The binder covers a largely hydrophobic surface of the target, a gp53-like domain-containing protein from Enterobacteriaceae. Aromatic and aliphatic side chains project from the strands that form this surface, and loops line its edges. The starting design, a minibinder of 83 residues, lays two helices across it.

Target sequence: MSSFASTLNMPGVARFPGGFKLMWVLGNTNSSGAADVVFPTSFDVFGLGAVVIERNPYAWGAGISNTWAIQLSTLTKTGVQAICRADNGSQISAVENAGCIVFVWGK

Starting binder sequence: DDDEEISEVVDSVLEKLERAFERSFERLKEQGDEDAEEMVKEIRRVLRAIRETLLAFFSDGAGSVTFDEDTGILRFRRRKRRS

All structures here are computed, and each mutation's effect is inferred from a prediction of the complex rather than measured. Every mutation is made in the binder, and each trial is built on and compared with the baseline, the best design up to that point.

## Trial 1: Position 58

F58W leaves predicted binding unchanged. In the baseline, Phe58 of the second helix rests against the target's Ile53 and Pro57. Tryptophan offers a larger aromatic surface, but the variant cannot be placed reliably on the target, so its contacts are unknown. Phe58 is retained.

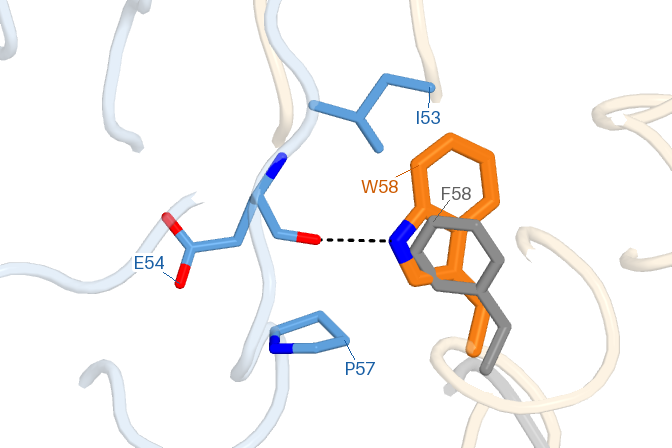
F58W beside the target's Ile53, Glu54 and Pro57, with the old side chain in gray, the new one in orange and target residues in blue. Each close-up shows one of several predicted models, with close polar atoms joined by dashes; only those that persist from model to model count as bonds in the text.

## Trial 2: Positions 35 and 76

D35E and F76V together have no appreciable predicted effect. Asp35, in the second helix, lies against the target's Gly18, and the longer glutamate forms a hydrogen bond to that residue's backbone. Loop position 76 has no consistent target contact with either side chain. The binder shifts, bringing its Thr53 against the target's Leu8, but these new contacts yield no net gain and the baseline stands.

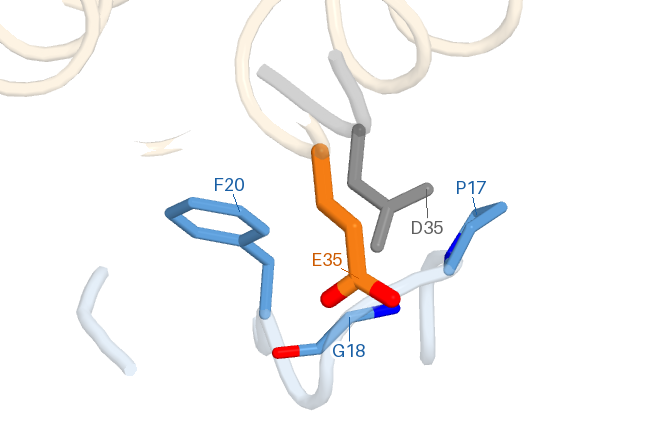
D35E near the target's Pro17, Gly18 and Phe20.

## Trial 3: Positions 21 and 35

With F21W and D35E, predicted binding is improved. Trp21, in the first helix, keeps the contacts that phenylalanine made with the target's Leu22 and Trp105, while Glu35 both touches Gly18 and hydrogen-bonds to its backbone. The binder also moves on the surface.

The larger indole ring may cover this hydrophobic patch more fully. D35E brought no gain alongside F76V, which points toward Trp21, although neither mutation is tested alone. Both enter the baseline.

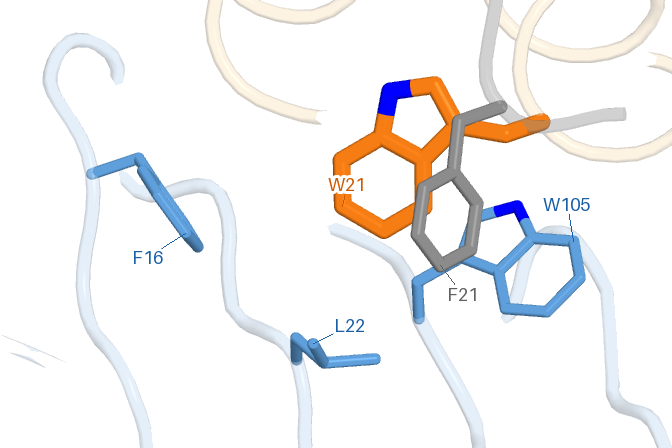
F21W with the target's Phe16, Leu22 and Trp105.

## Trial 4: Positions 17 and 58

The predicted effect of L17W with F58D is strongly negative. In the baseline, Leu17 of the first helix meets the target's Val51 and Trp105, and Phe58 meets Pro57. The variant has no dependable modelled placement. Tryptophan may crowd the middle of the interface, and aspartate replaces a nonpolar ring with a charge, but their contributions cannot be separated. Neither is kept.

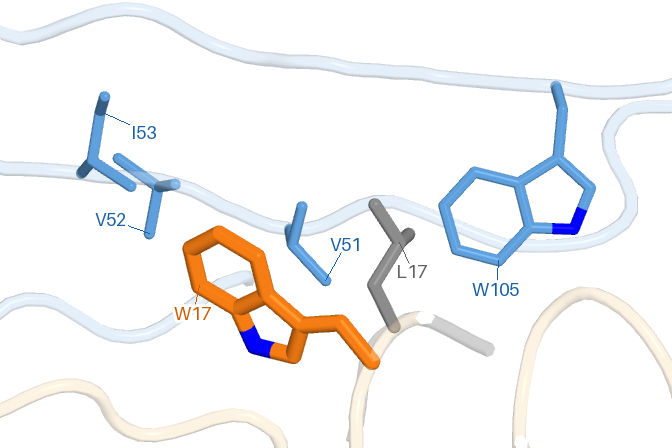
L17W among the target's Val51, Val52, Ile53 and Trp105.

## Trial 5: Position 69

After E69V, predicted binding is essentially the same. Neither glutamate nor valine at this loop position holds a contact with the target, so the lost charge appears to matter little. The binder shifts and its Ser24 settles against the target's Trp105, without net benefit. The baseline keeps Glu69.

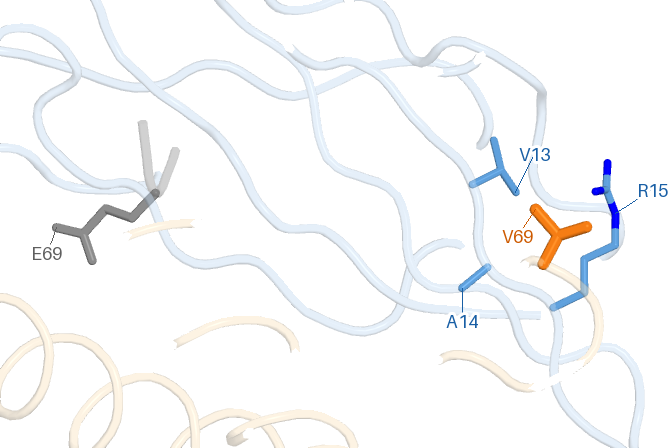
E69V near the target's Val13, Ala14 and Arg15, with the old binder laid onto the new pose.

## Trial 6: Position 66

T66P has a large positive predicted effect. The contacts do not explain it, since this loop residue has no lasting interaction with the target before or after. Proline restricts backbone motion and may favor a loop shape that suits the complex, an inference consistent with the accompanying shift of the binder. Pro66 is carried forward.

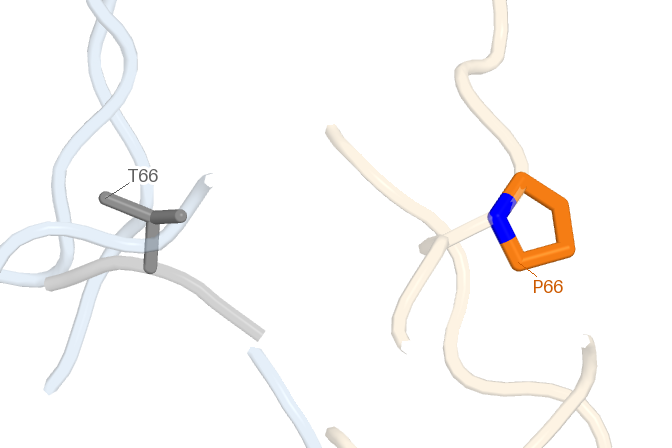
T66P, with the old binder laid onto the new pose and no target residue close enough to be drawn.

## Trial 7: Positions 10 and 46

Combining V10A and V46E sharply reduces predicted binding. Val10, in the first helix, grazes the target's Ile53 and Trp60, and alanine loses that contact. In the second helix, Glu46 remains against the target's Phe16, as valine was. A carboxylate is costly to desolvate beside an aromatic ring, though the shortened side chain at position 10 may also contribute. The binder's Ile50 reaches the target's Leu22 in the shifted complex, but this does not compensate, and the pair is discarded.

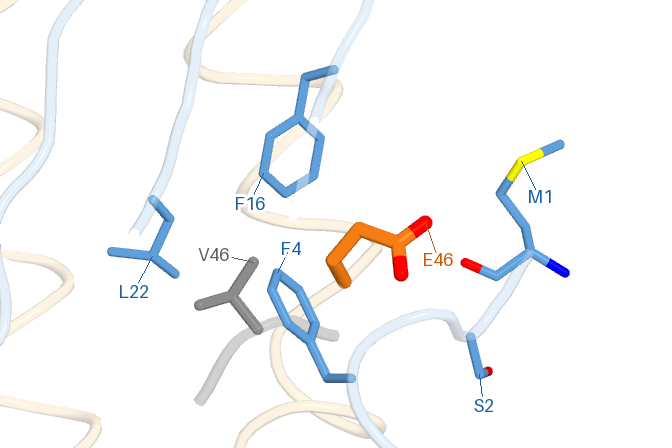
V46E with target residues including Phe4, Phe16 and Leu22.

## Trial 8: Positions 20 and 74

For A20L with L74I, the predicted effect is strongly negative. Ala20, in the first helix, sits against the target's Trp105, and the loop residue Leu74 against its Leu26. The variant's position on the target is uncertain. Leucine may need more room than alanine's site allows, or the branching of isoleucine near the backbone may disturb the loop. The baseline is retained.

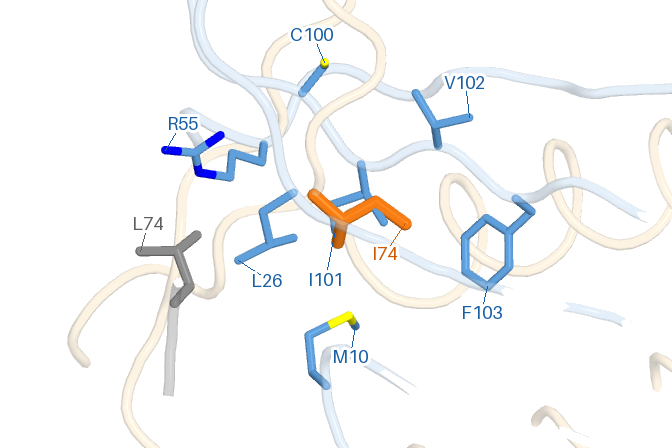
L74I near target residues including Met10, Leu26 and Phe103, with the variant laid onto the earlier design's pose.

## Trial 9: Position 79

R79Y greatly reduces predicted binding. Arg79, in a loop, has no persistent target contact, whereas tyrosine lies against the target's Pro57 and Tyr58. Such ring contacts are usually favorable and do not themselves explain the loss. The binder shifts, so they may form at the expense of its fit elsewhere. Arg79 stays.

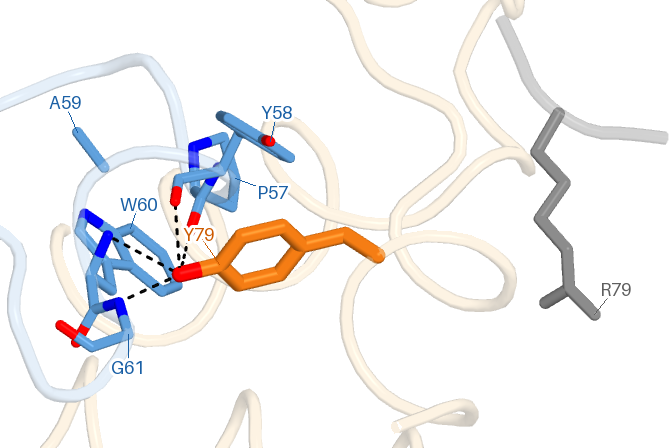
R79Y beside the target's Pro57, Tyr58 and Trp60, with the old binder laid onto the new pose.

## Trial 10: Position 20

With A20Y, predicted binding is much reduced. The methyl group of Ala20 lies against the target's Trp105, and with tyrosine in its place no trustworthy complex emerges. This single mutation suggests that the first helix passes too close to Trp105 to admit a bulky side chain, which would also fit the result with leucine in trial 8. Alanine is kept.

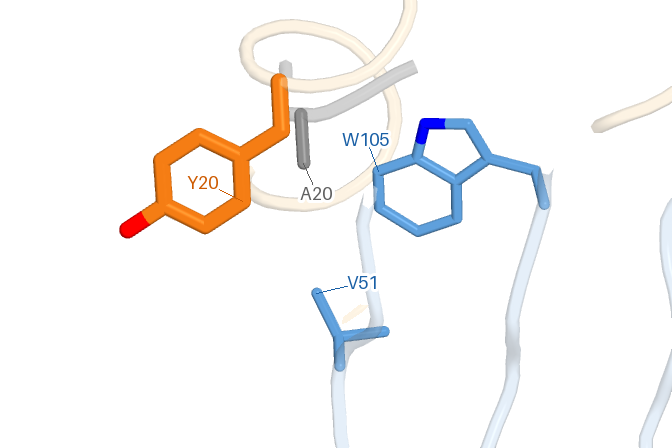
A20Y next to the target's Val51 and Trp105.

## Trial 11: Positions 13 and 25

V13W and F25W produce a large negative predicted effect. Both sites are in the first helix. Trp13 keeps valine's contact with the target's Ile53 and adds Trp60, while Trp25 keeps those of phenylalanine with Phe20, Leu48 and Trp105 and adds Gly106. As the binder shifts, its Ser24 gains contact with the target's Trp105, but its Phe57 leaves the target's Ile101. The added bulk may unseat the binder even as it extends local contacts. Neither mutation is adopted.

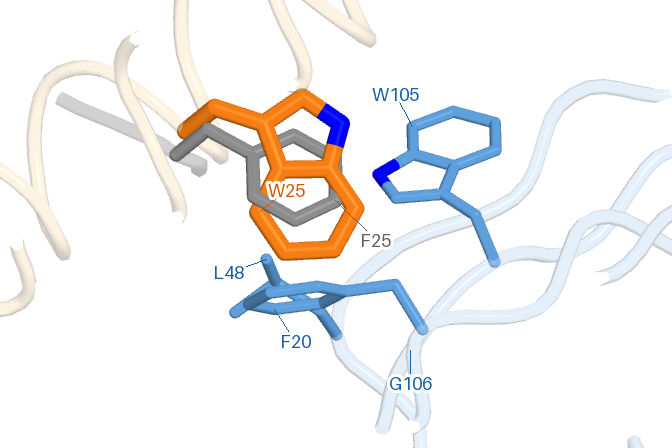
F25W among the target's Phe20, Leu48, Trp105 and Gly106.

## Trial 12: Positions 21 and 25

Predicted binding is greatly reduced by W21V with F25H. In the baseline, Trp21 covers the target's Leu22 and Trp105, and Phe25 covers Phe20, Leu48 and Trp105. Valine is much smaller than tryptophan and histidine more polar than phenylalanine, so together they probably weaken this hydrophobic cluster. The variant finds no well-defined placement, and both original residues remain.

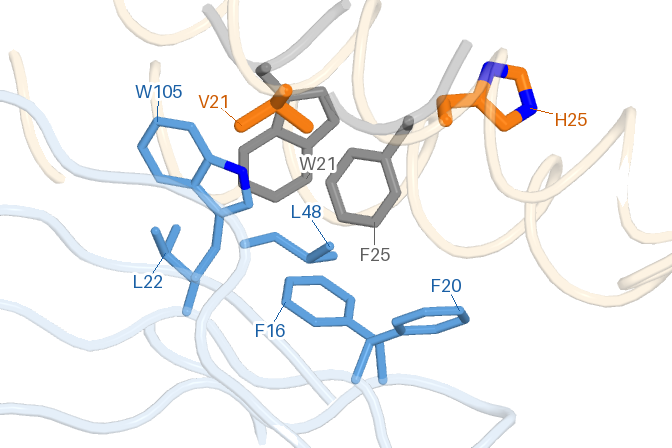
W21V and F25H with the target's Phe16, Phe20, Leu22, Leu48 and Trp105.

## Trial 13: Positions 36 and 42

The pair A36I and E42I is strongly negative in its predicted effect. These second-helix positions keep their partners, with residue 36 only brushing the target's Phe20 and residue 42 lying against Phe16. The binder moves, so that its Ile50 meets the target's Leu22 while its Phe25 loses Trp105. Isoleucine favors helices less than alanine or glutamate does, and may alter how this helix sits. The baseline is unchanged.

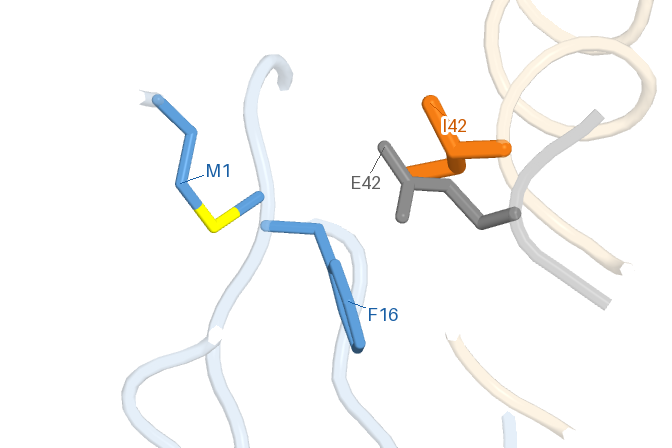
E42I near the target's Met1 and Phe16.

## Trial 14: Position 10

V10M lowers predicted binding substantially. Val10 makes only light contact with the target's Ile53 and Trp60, yet the methionine variant cannot be positioned with confidence. So slight a contact hardly explains the loss. Since alanine also appeared in a much poorer variant, valine's compact shape may matter to the binder's own packing. Val10 is retained.

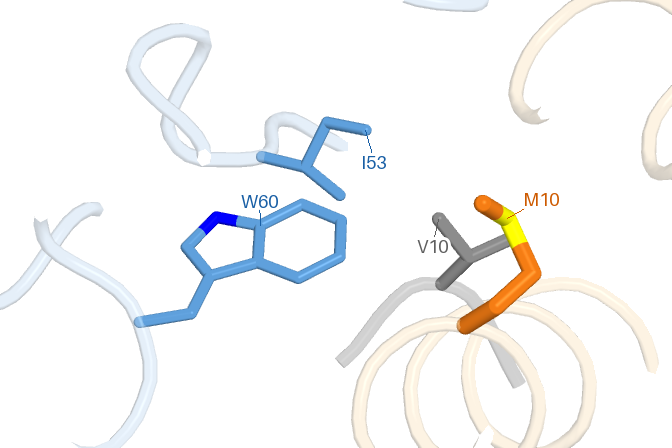
V10M beside the target's Ile53 and Trp60.

## Trial 15: Positions 5 and 49

E5T with A49E has a negative predicted effect. Glu5, in the first helix, skims the target's Gly61, whereas threonine rests on Trp60. Ala49, in the second helix, has no regular contact in this baseline, and glutamate reaches the target's Phe4 as the binder shifts. Placing a charge against that ring may be unfavorable, but either mutation could be responsible. Both are set aside.

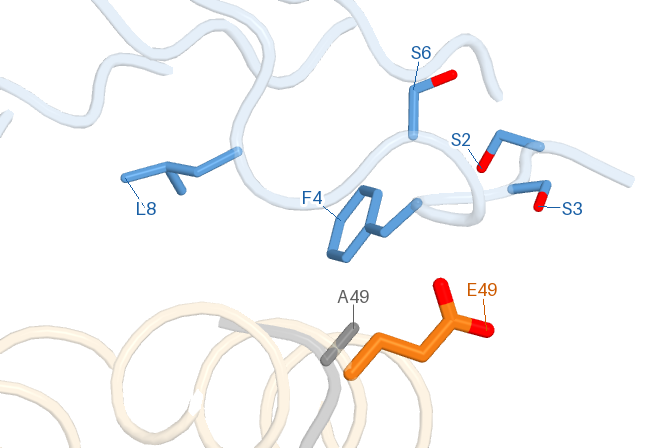
A49E near target residues including Phe4, Ser6 and Leu8.

## Trial 16: Positions 9 and 39

The predicted effect of V9Y with M39A is positive. Val9, in the first helix, contacts the target's Ile53 and Trp60. Tyrosine instead lies against Pro57 and hydrogen-bonds to the backbone of Glu54, a combination suited to the junction of strand and loop. In the second helix, Ala39 keeps methionine's contact with the target's Phe20 but gives up Phe16.

As the binder shifts, its Lys16 forms a hydrogen bond to the backbone of the target's Val52, its Leu17 trades Val51 for Leu22, and its Ser24 settles against Trp105. The binder's Leu28 loses the target's Phe46, and its Asp33 loses a salt bridge with Lys107. The gain cannot be assigned to either mutation, and both join the baseline.

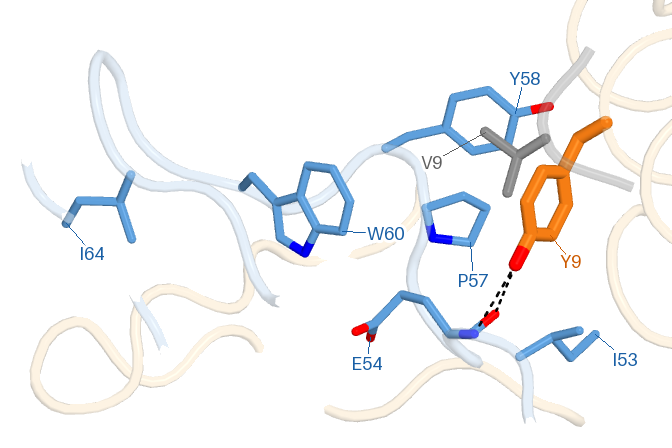
V9Y with target residues including Ile53, Glu54, Pro57 and Trp60.

## Trial 17: Positions 2 and 46

D2R and V46F improve predicted binding. Near the start of the first helix, Arg2 just reaches the target's Tyr58, where aspartate had no stable contact. Val46 touches the target's Ala14 and Phe16, and phenylalanine extends this to Leu8, Leu22 and Trp24. Filling that hydrophobic patch is the likelier source of the gain, though the mutations are not tested separately.

The binder shifts again, restoring contacts of its Leu17, Leu28 and Asp33 with the target's Val51, Phe46 and Lys107, respectively. Its Leu17, Trp21 and Ser24 lose packing contacts with the target's Leu22, Phe16 and Trp105, respectively. Both mutations are carried forward.

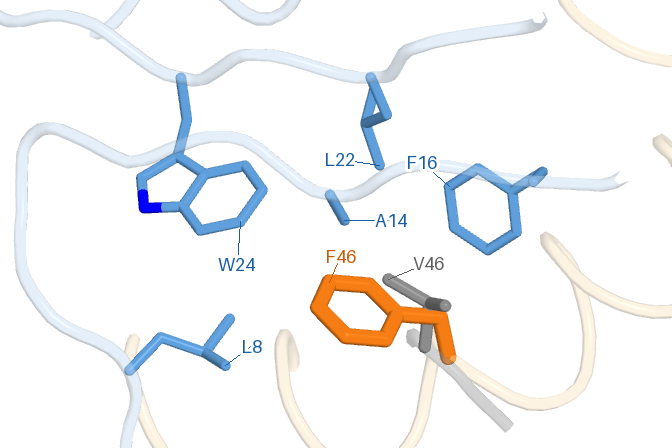
V46F among the target's Leu8, Ala14, Phe16, Leu22 and Trp24.

## Trial 18: Positions 49 and 61

Predicted binding is about the same with A49H and G61R. Ala49 now lies against the target's Leu8, whereas histidine makes only a glancing contact with Ser6. In the binder's loop, Arg61 adds a hydrogen bond to the target's Asn56 that glycine lacked, but brings its positive charge close to the target's Arg55. These gains and costs may cancel, and the baseline stands.

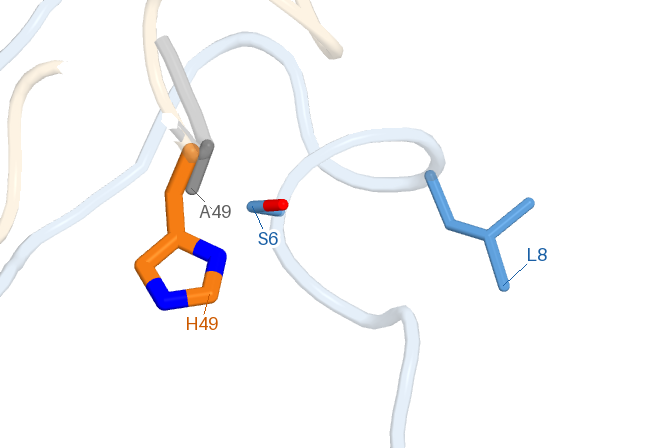
A49H near the target's Ser6 and Leu8.

## The final design and the target's preferences

The best design overall comes from trial 17 and carries D2R, V9Y, F21W, D35E, M39A, V46F and T66P. Its predicted binding is greatly improved over the start, and its interface is modelled with confidence.

Final binder sequence: DRDEEISEYVDSVLEKLERAWERSFERLKEQGDEEAEEAVKEIRRFLRAIRETLLAFFSDGAGSVPFDEDTGILRFRRRKRRS

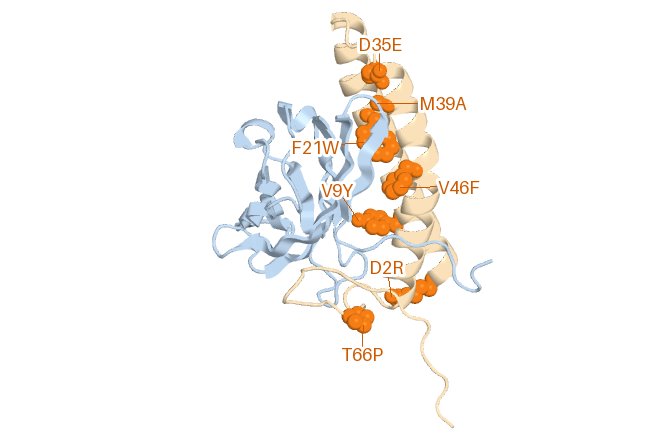
The whole final complex, with the target in pale blue, the binder in pale orange and side chains that differ from the start as orange spheres.

The predictions favor hydrophobic side chains sized to their sites. On the binder's first helix, Trp21 and Phe25 cover the target's Phe20, Leu22, Leu48 and Trp105, flanked by Leu17 and Leu28, while position 20 appears to need a small residue against Trp105. On the second helix, an aromatic ring at position 46 suits the patch around the target's Phe16 and Trp24. The binder's Ile50 and Leu54 meet the target's Phe103, and its Phe57 and Phe58 extend the interface to Ile101 and Pro57.

Polar groups are favored at the margins, where the binder's Tyr9 bonds to the backbone of the target's Glu54, Asp33 pairs with Lys107, and Glu35 lies beside Gly18. Proline is preferred at binder position 66 and valine at position 10, despite little or no direct contact.

The predictions argue against bulk at binder position 20 and tyrosine at 79. Less certainly, because the mutations came in pairs, they disfavor acidic residues at 46, 49 and 58, tryptophan at 13, 17 and 25, isoleucine at 36 and 42, and smaller or more polar residues at 21 and 25. Added contacts are best trusted when the modelled complex improves as a whole.